Scientist: The target is an AA1-like domain-containing protein from Mollisiaceae, possibly just one domain of it: MRFSTISAIALPILSSFALADDTVTVSDLTVRNINSTIYSVSFSVANTTCSASQPTAVVVCGDSPYRFYIEENSLDSYNLTIYEQTGVAVGLYKEQEVSTICRAGPTGATDYVCQSFSNSTFTLTFDGQ

The starting design is a 69-residue minibinder: GRWYGDDEPESETVPPAEAAAVAARFRARMEAELVRLRAENPDKEIEVKVKLIQRKDRVTVIALNEVLN

The two are predicted to dock like this:
Amino acid sequence: MRFSTISAIALPILSSFALADDTVTVSDLTVRNINSTIYSVSFSVANTTCSASQPTAVVVCGDSPYRFYIEENSLDSYNLTIYEQTGVAVGLYKEQEVSTICRAGPTGATDYVCQSFSNSTFTLTFDGQ
Amino acid sequence: GRWYGDDEPESETVPPAEAAAVAARFRARMEAELVRLRAENPDKEIEVKVKLIQRKDRVTVIALNEVLN
């Protein structure tokens, strides 16, 4: 909402503040899976790169408001939880399955590189839907 | 979902034998914080959520205070 001299505000957006949903796109999920263990993971969310080696708990994505947790459902299917801090002590989160296609990795029979082939839209809402 | 509380969901990954103790510790801390959160946000319904995720020989415990309305 932004828009004229007296306006000069007009910035963005009408509404208030609380309870706004957010929608972010997760792209380029790449998981290296060795011996049924996530050896590394990377992906982009809202222009932020998230990555980790051997992620075992919730990981903070650099200096961004995003964090993630990932667990394997099967070799080609991962549950990815995206957390977004939206204020000092408040945030949103969504857990969602992301499917991958896996290829042989560089170090042998139990090494796989699994990649998503399409973007996944995560709708972060207060009701978890 | 939506959480309230200090900056981040708490998480820790431990051997299965320790998971119940870690979950209890996280729940106690979240419940202590919940008293303040309810006082500061009387119109909100807030619930402690603790999730345990088992993988091979480890359990990851993740806890937060979730706002339901």

Where does it sit?

Colleague: Mostly against the target's strands. The binder's first strand forms backbone hydrogen bonds with target Ala89, Gly91, Tyr93 and Thr125, while its other strands cover target Thr56, Val58, Tyr69 and Tyr93. All structures and outcomes here are computer predictions, not laboratory measurements.

Scientist: Changes are always in the binder, then. What about Gly1Tyr + Lys44Phe + Lys56Ala? Gly1 pairs with the backbone of target Tyr93 and Thr125, and loop residue Lys44 grazes target Leu19. Lys56, also in a loop, hydrogen-bonds to target Asn35 and Thr37 and rests on Ser36.

Colleague: The modelled interaction gets weaker, and no reliable pose emerges. Tyrosine may crowd the strand pairing, and alanine lacks lysine's polar reach, but the effects can't be separated.

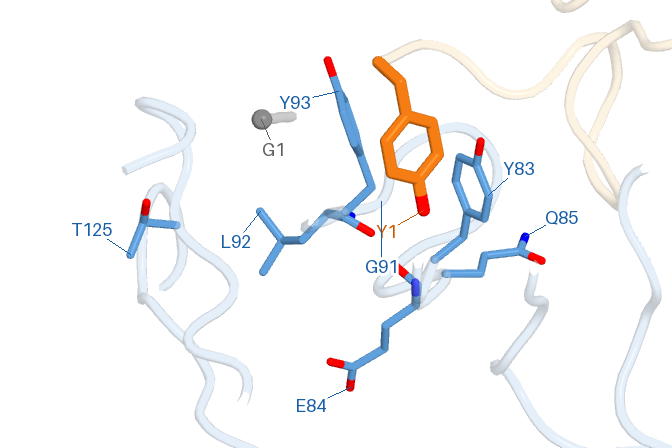
Gly1Tyr, laid onto the earlier pose near target Tyr93 and Thr125, with the old residue gray, the new one orange and target residues blue. The close-ups each come from a single predicted structure, whose polar contacts are dashed; some don't hold up in repeat predictions, and the text doesn't count them.

Scientist: And Gly1Met + Glu66Phe? Glu66, on the fourth strand, lies against target Tyr93 and hydrogen-bonds to it.

Colleague: That variant is far inferior by the score, with an uncertain placement. Phenylalanine can't keep that hydrogen bond, and position 1 again gains bulk. Either could be responsible.

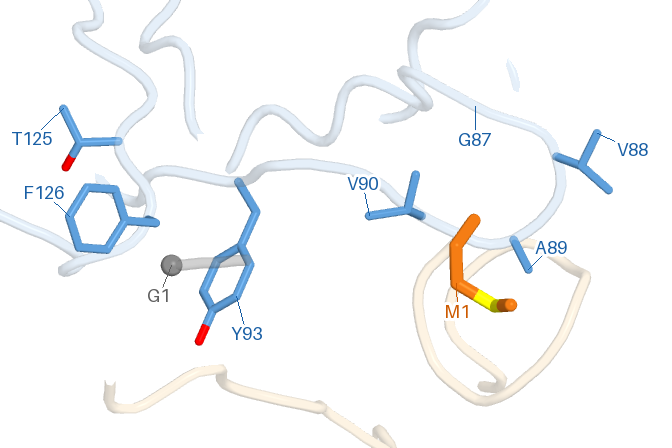
Gly1Met, laid onto the earlier pose near target Val90, Tyr93 and Thr125.

Scientist: How about Arg2His + Tyr4Phe + Ser11Leu? Arg2 lies against target Leu19, Val90, Leu92 and Phe126, and Tyr4 against Val90. Ser11, on the second strand, touches target Val58 and hydrogen-bonds to its backbone.

Colleague: The set is predicted to be very harmful, leaving no dependable pose. Losing serine's hydroxyl is one plausible cause, though the first-strand changes may contribute.

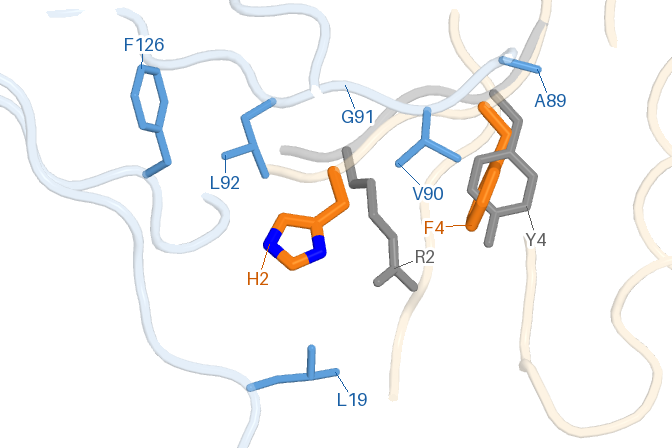
Arg2His and Tyr4Phe beside target Val90, Leu92 and Phe126.

Scientist: What does Pro9Glu do? That loop proline sits against target Tyr83.

Colleague: It makes the modelled interaction much weaker, and the binder can't be placed with confidence. Proline stiffens a loop and offers a compact nonpolar surface to an aromatic ring. Flexible, charged glutamate probably does neither job.

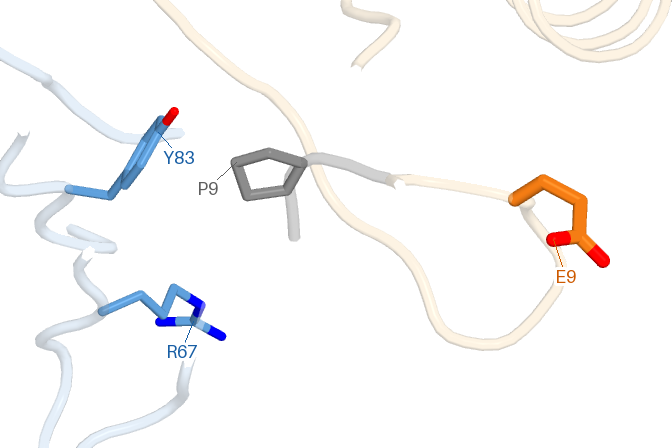
Pro9Glu, laid onto the earlier pose near target Arg67 and Tyr83.

Scientist: Then Glu66Asn + Asn69Ala? Glu66 has its bond to target Tyr93, and the terminal Asn69 only brushes target Phe126.

Colleague: This pair is inferior by the score, again without a trustworthy pose. Shorter, neutral asparagine may be a poorer partner for the tyrosine, but that change isn't isolated.

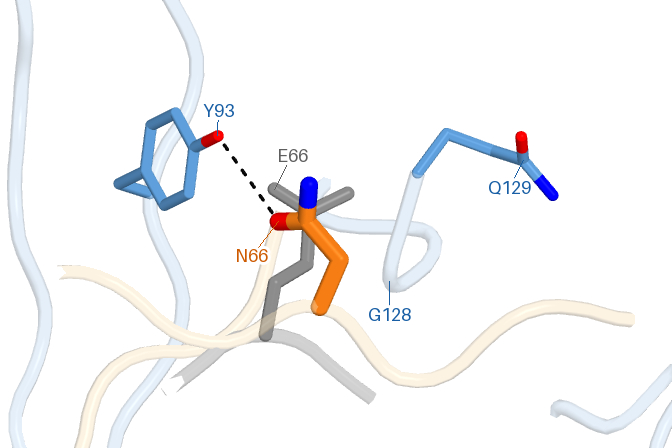
Glu66Asn near target Tyr93, Gly128 and Gln129.

Scientist: What about Tyr4Ile? The tyrosine, in the first strand, leans on target Val90.

Colleague: The modelled interaction gets much stronger, and this becomes the running best. Ile4 touches the same valine, so the contacts alone don't explain the gain. Isoleucine's branched side chain favors strands and suits a small hydrophobic partner, so it may steady the pairing.

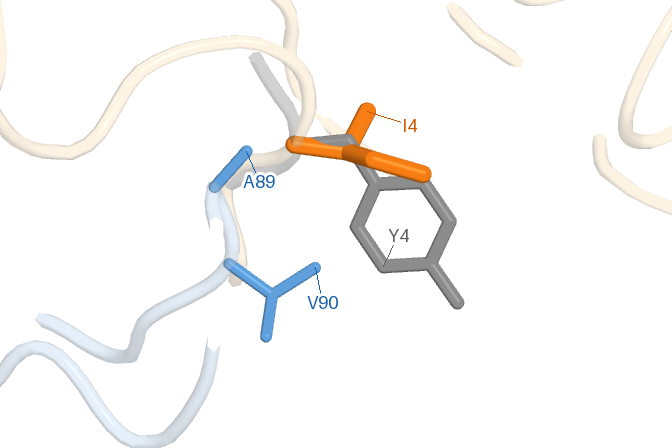
Tyr4Ile beside target Ala89 and Val90.

Scientist: With Ile4 in place, what does Ser11Gln do? Ser11 is still bonded to the backbone of target Val58.

Colleague: It is predicted to be very harmful. Gln11 only skims target Ala57 and Val58, and the hydrogen bond is gone. Binder Thr13 and Thr60 also lose contacts with target Thr56, and binder Trp3 with target Glu84. The site probably needs a short side chain that lets the backbones approach, which also fits the earlier leucine variant.

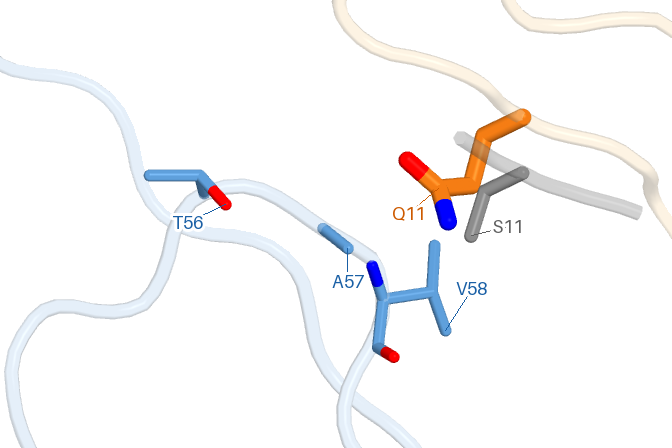
Ser11Gln beside target Thr56, Ala57 and Val58.

Scientist: And Asp7Leu + Lys44Leu + Glu66Asp? Loop residue Asp7 hydrogen-bonds to target Gln85 and the backbone of Ala89. Lys44 now has no lasting contact, and Glu66 still meets target Tyr93.

Colleague: By the score, that is far inferior to the running best. Asp66 keeps the tyrosine bond, neither leucine holds a contact, and binder Trp3 leaves target Glu84. Losing Asp7's polar bonds is the likeliest cause, though it isn't tested alone.

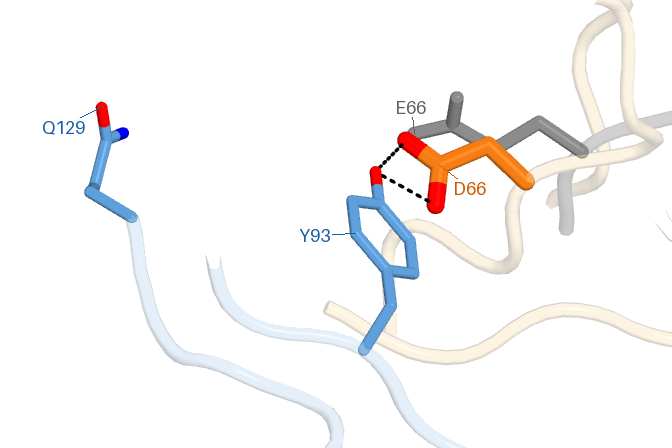
Glu66Asp near target Tyr93 and Gln129.

Scientist: How does Leu68Pro fare? Leu68, in the binder's tail, just brushes target Gln129.

Colleague: The modelled interaction weakens sharply. Pro68 has no stable contact, although binder Ile53 gains one with target Glu71. Those shifts hardly explain the drop. Proline restricts the backbone and lacks an amide hydrogen, so it may disturb the end of the fourth strand.

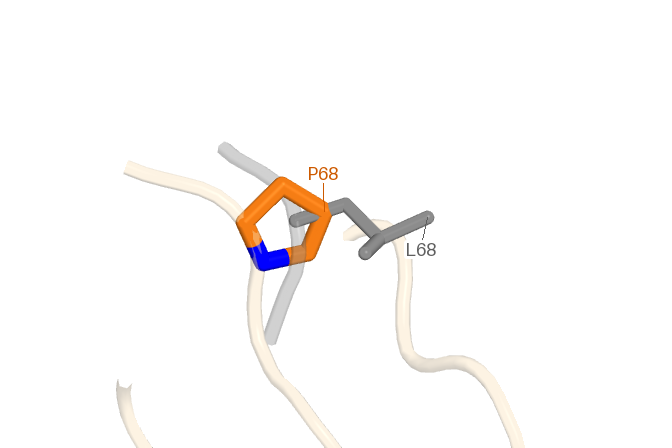
Leu68Pro, with no target residue close enough to draw.

Scientist: What of Thr13Ser + Lys44Leu? Thr13, on the second strand, rests on target Thr56 and hydrogen-bonds to its backbone, while Lys44 makes no regular contact.

Colleague: The pair is predicted to be helpful and joins Ile4 in the running best. Ser13 still touches target Thr56 but loses the hydrogen bond, and Leu44 stays clear of the target. Binder Thr60 gains a contact with target Ala57, while binder Trp3 loses target Glu84. A smaller residue 13 may let the strands settle closer, or Leu44 may act through the fold.

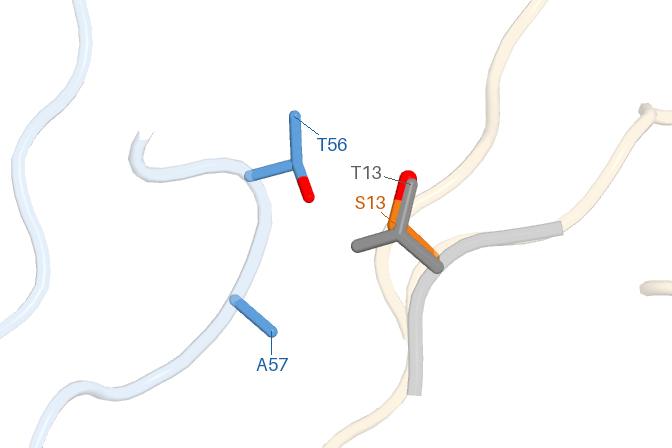
Thr13Ser beside target Thr56 and Ala57.

Scientist: Then Arg2Val + Glu8Arg + Asn41Leu? Arg2 covers target Leu19, Leu92 and Phe126. Of the loop residues, Glu8 grazes target Arg67 and Asn41 has no settled partner.

Colleague: The score is about level, so the running best stays. Val2 keeps only target Phe126, Arg8 lies against target Val60 and Arg67, and Leu41 brushes target Ala10. Binder Trp3 gains packing on target Tyr83 and Glu84 but loses a hydrogen bond to Leu92. Gains and losses may cancel, and Arg2's broad contact seems dispensable in this combination.

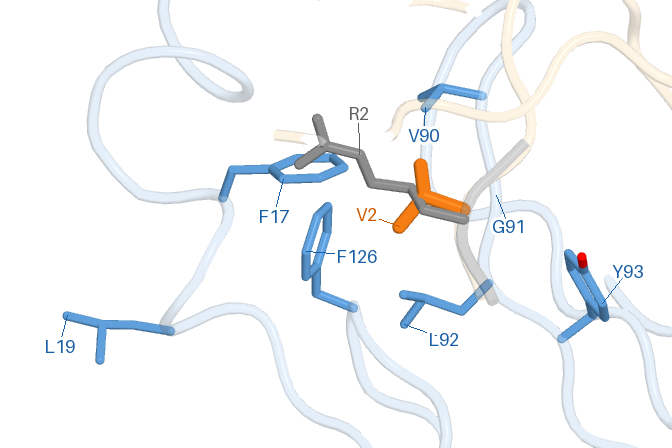
Arg2Val near target Leu19, Leu92 and Phe126.

Scientist: And Glu8Ala + Pro9Tyr + Ser13Thr? Glu8 grazes target Arg67, Pro9 rests on target Val58 and Tyr83, and Ser13 on target Thr56.

Colleague: The modelled interaction gets far weaker, and the pose shifts. Ala8 loses contact, yet Tyr9 keeps proline's partners and adds a hydrogen bond to target Arg67, and Thr13 regains its own. More contacts needn't mean a better design. As with Pro9Glu, losing proline may alter the loop, although the other changes could share the blame.

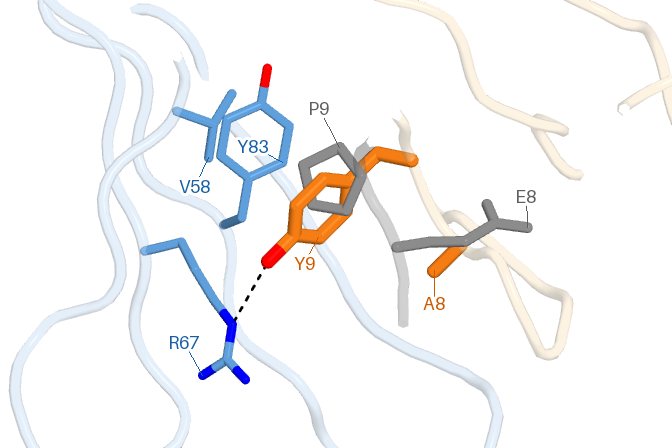
Pro9Tyr and Glu8Ala near target Val58, Arg67 and Tyr83.

Scientist: What about Asn65Leu? Asn65 is on the fourth strand, without a persistent target contact.

Colleague: It is predicted to be harmless, but brings no gain and isn't kept. Leu65 doesn't engage the target either. Strand side chains alternate sides, so it probably points away while binder Leu64 and Glu66 face target Tyr93.

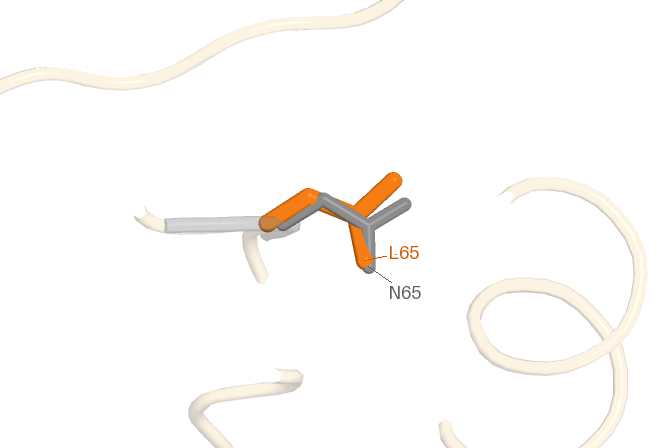
Asn65Leu, with no target residue near enough to show.

Scientist: How about Arg55Thr + Ile62Val? Arg55, on the third strand, has no firm target contact. Ile62, on the fourth, bridges target Val58 and Tyr69.

Colleague: That variant is far inferior by the score. Val62 reaches only target Val58, and Thr55 makes no contact. Binder Pro9 also leaves target Val58, and binder Lys56 loses target Ser36 and Thr37. Valine may be too short for this hydrophobic patch, or Thr55 may disturb the adjoining loop.

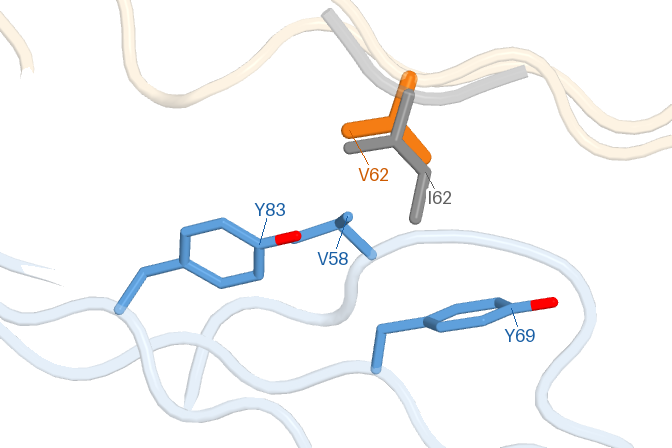
Ile62Val beside target Val58, Tyr69 and Tyr83.

Scientist: And Glu8Gly + Val22Thr + Arg55Lys? Glu8 grazes target Arg67, while neither Arg55 nor Val22, in the helix, holds a contact.

Colleague: The modelled interaction gets stronger, and all three changes enter the running best. Lys55 forms a salt bridge with target Glu72, Gly8 still only grazes target Arg67, and Thr22 stays off the interface. That arginine now meets binder Pro9 and bonds to binder Asp7's backbone, though Pro9 loses target Val58 and binder Lys56 loses target Ser36. The charge pair may help, as may glycine's freedom to reshape the loop, but neither is isolated.

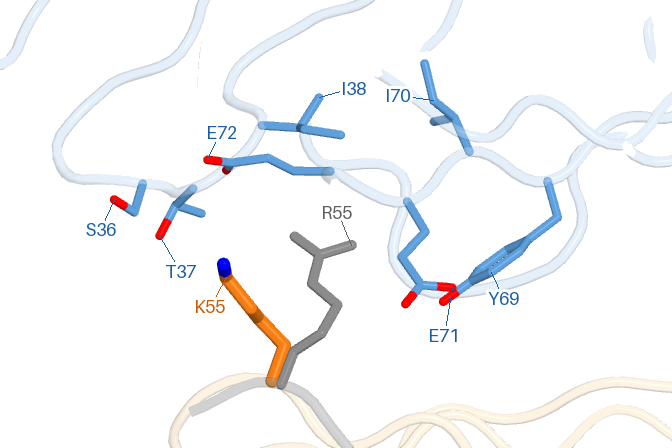
Arg55Lys near target Tyr69, Glu71 and Glu72.

Scientist: What does Ser13Ala do? Ser13 rests against target Thr56.

Colleague: The score barely moves, so serine stays. Ala13 keeps the contact, which suggests the hydroxyl matters little here.

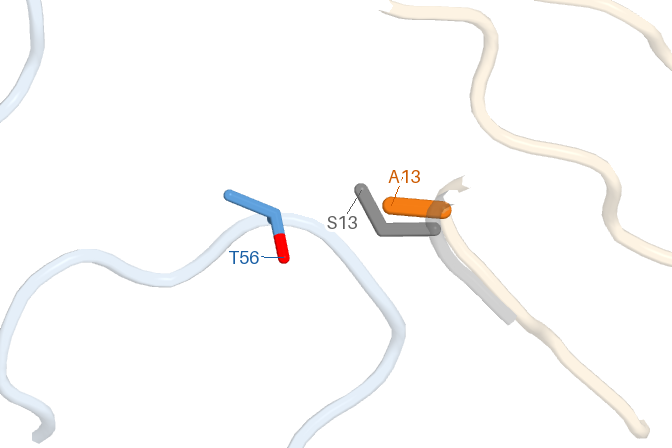
Ser13Ala beside target Thr56.

Scientist: Which design is best overall?

Colleague: The one carrying Tyr4Ile + Glu8Gly + Thr13Ser + Val22Thr + Lys44Leu + Arg55Lys: GRWIGDDGPESESVPPAEAAATAARFRARMEAELVRLRAENPDLEIEVKVKLIQKKDRVTVIALNEVLN

It is far superior to the start by the score, and its interface is predicted with confidence.

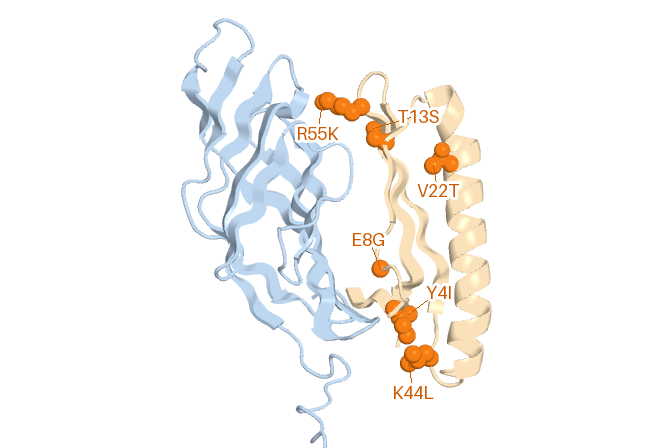
The final complex, with the target pale blue, the binder pale orange and the changed side chains as orange spheres.

Scientist: So what does this target want from a binder?

Colleague: The predictions favor a first strand paired with target Ala89, Gly91 and Tyr93, with binder Gly1 at its tip, Trp3 spread over the target strand and a branched hydrophobic Ile4 on target Val90. They favor binder Pro9 against target Tyr83, a short Ser11 bonded to target Val58, and serine or alanine at binder position 13.

Less directly, they support binder Ile53, Thr60 and Ile62 over target Tyr69, and binder Leu64 and an acidic residue 66 on target Tyr93. At the rim, binder Lys51 and Lys55 pair with target Glu95 and Glu72.

The clearest things to avoid are glutamate at binder position 9, glutamine at 11 and proline at 68. Bulk at position 1, a hydrophobic residue at 7 and a shorter one at 62 also look unfavorable, though those appear only alongside other changes.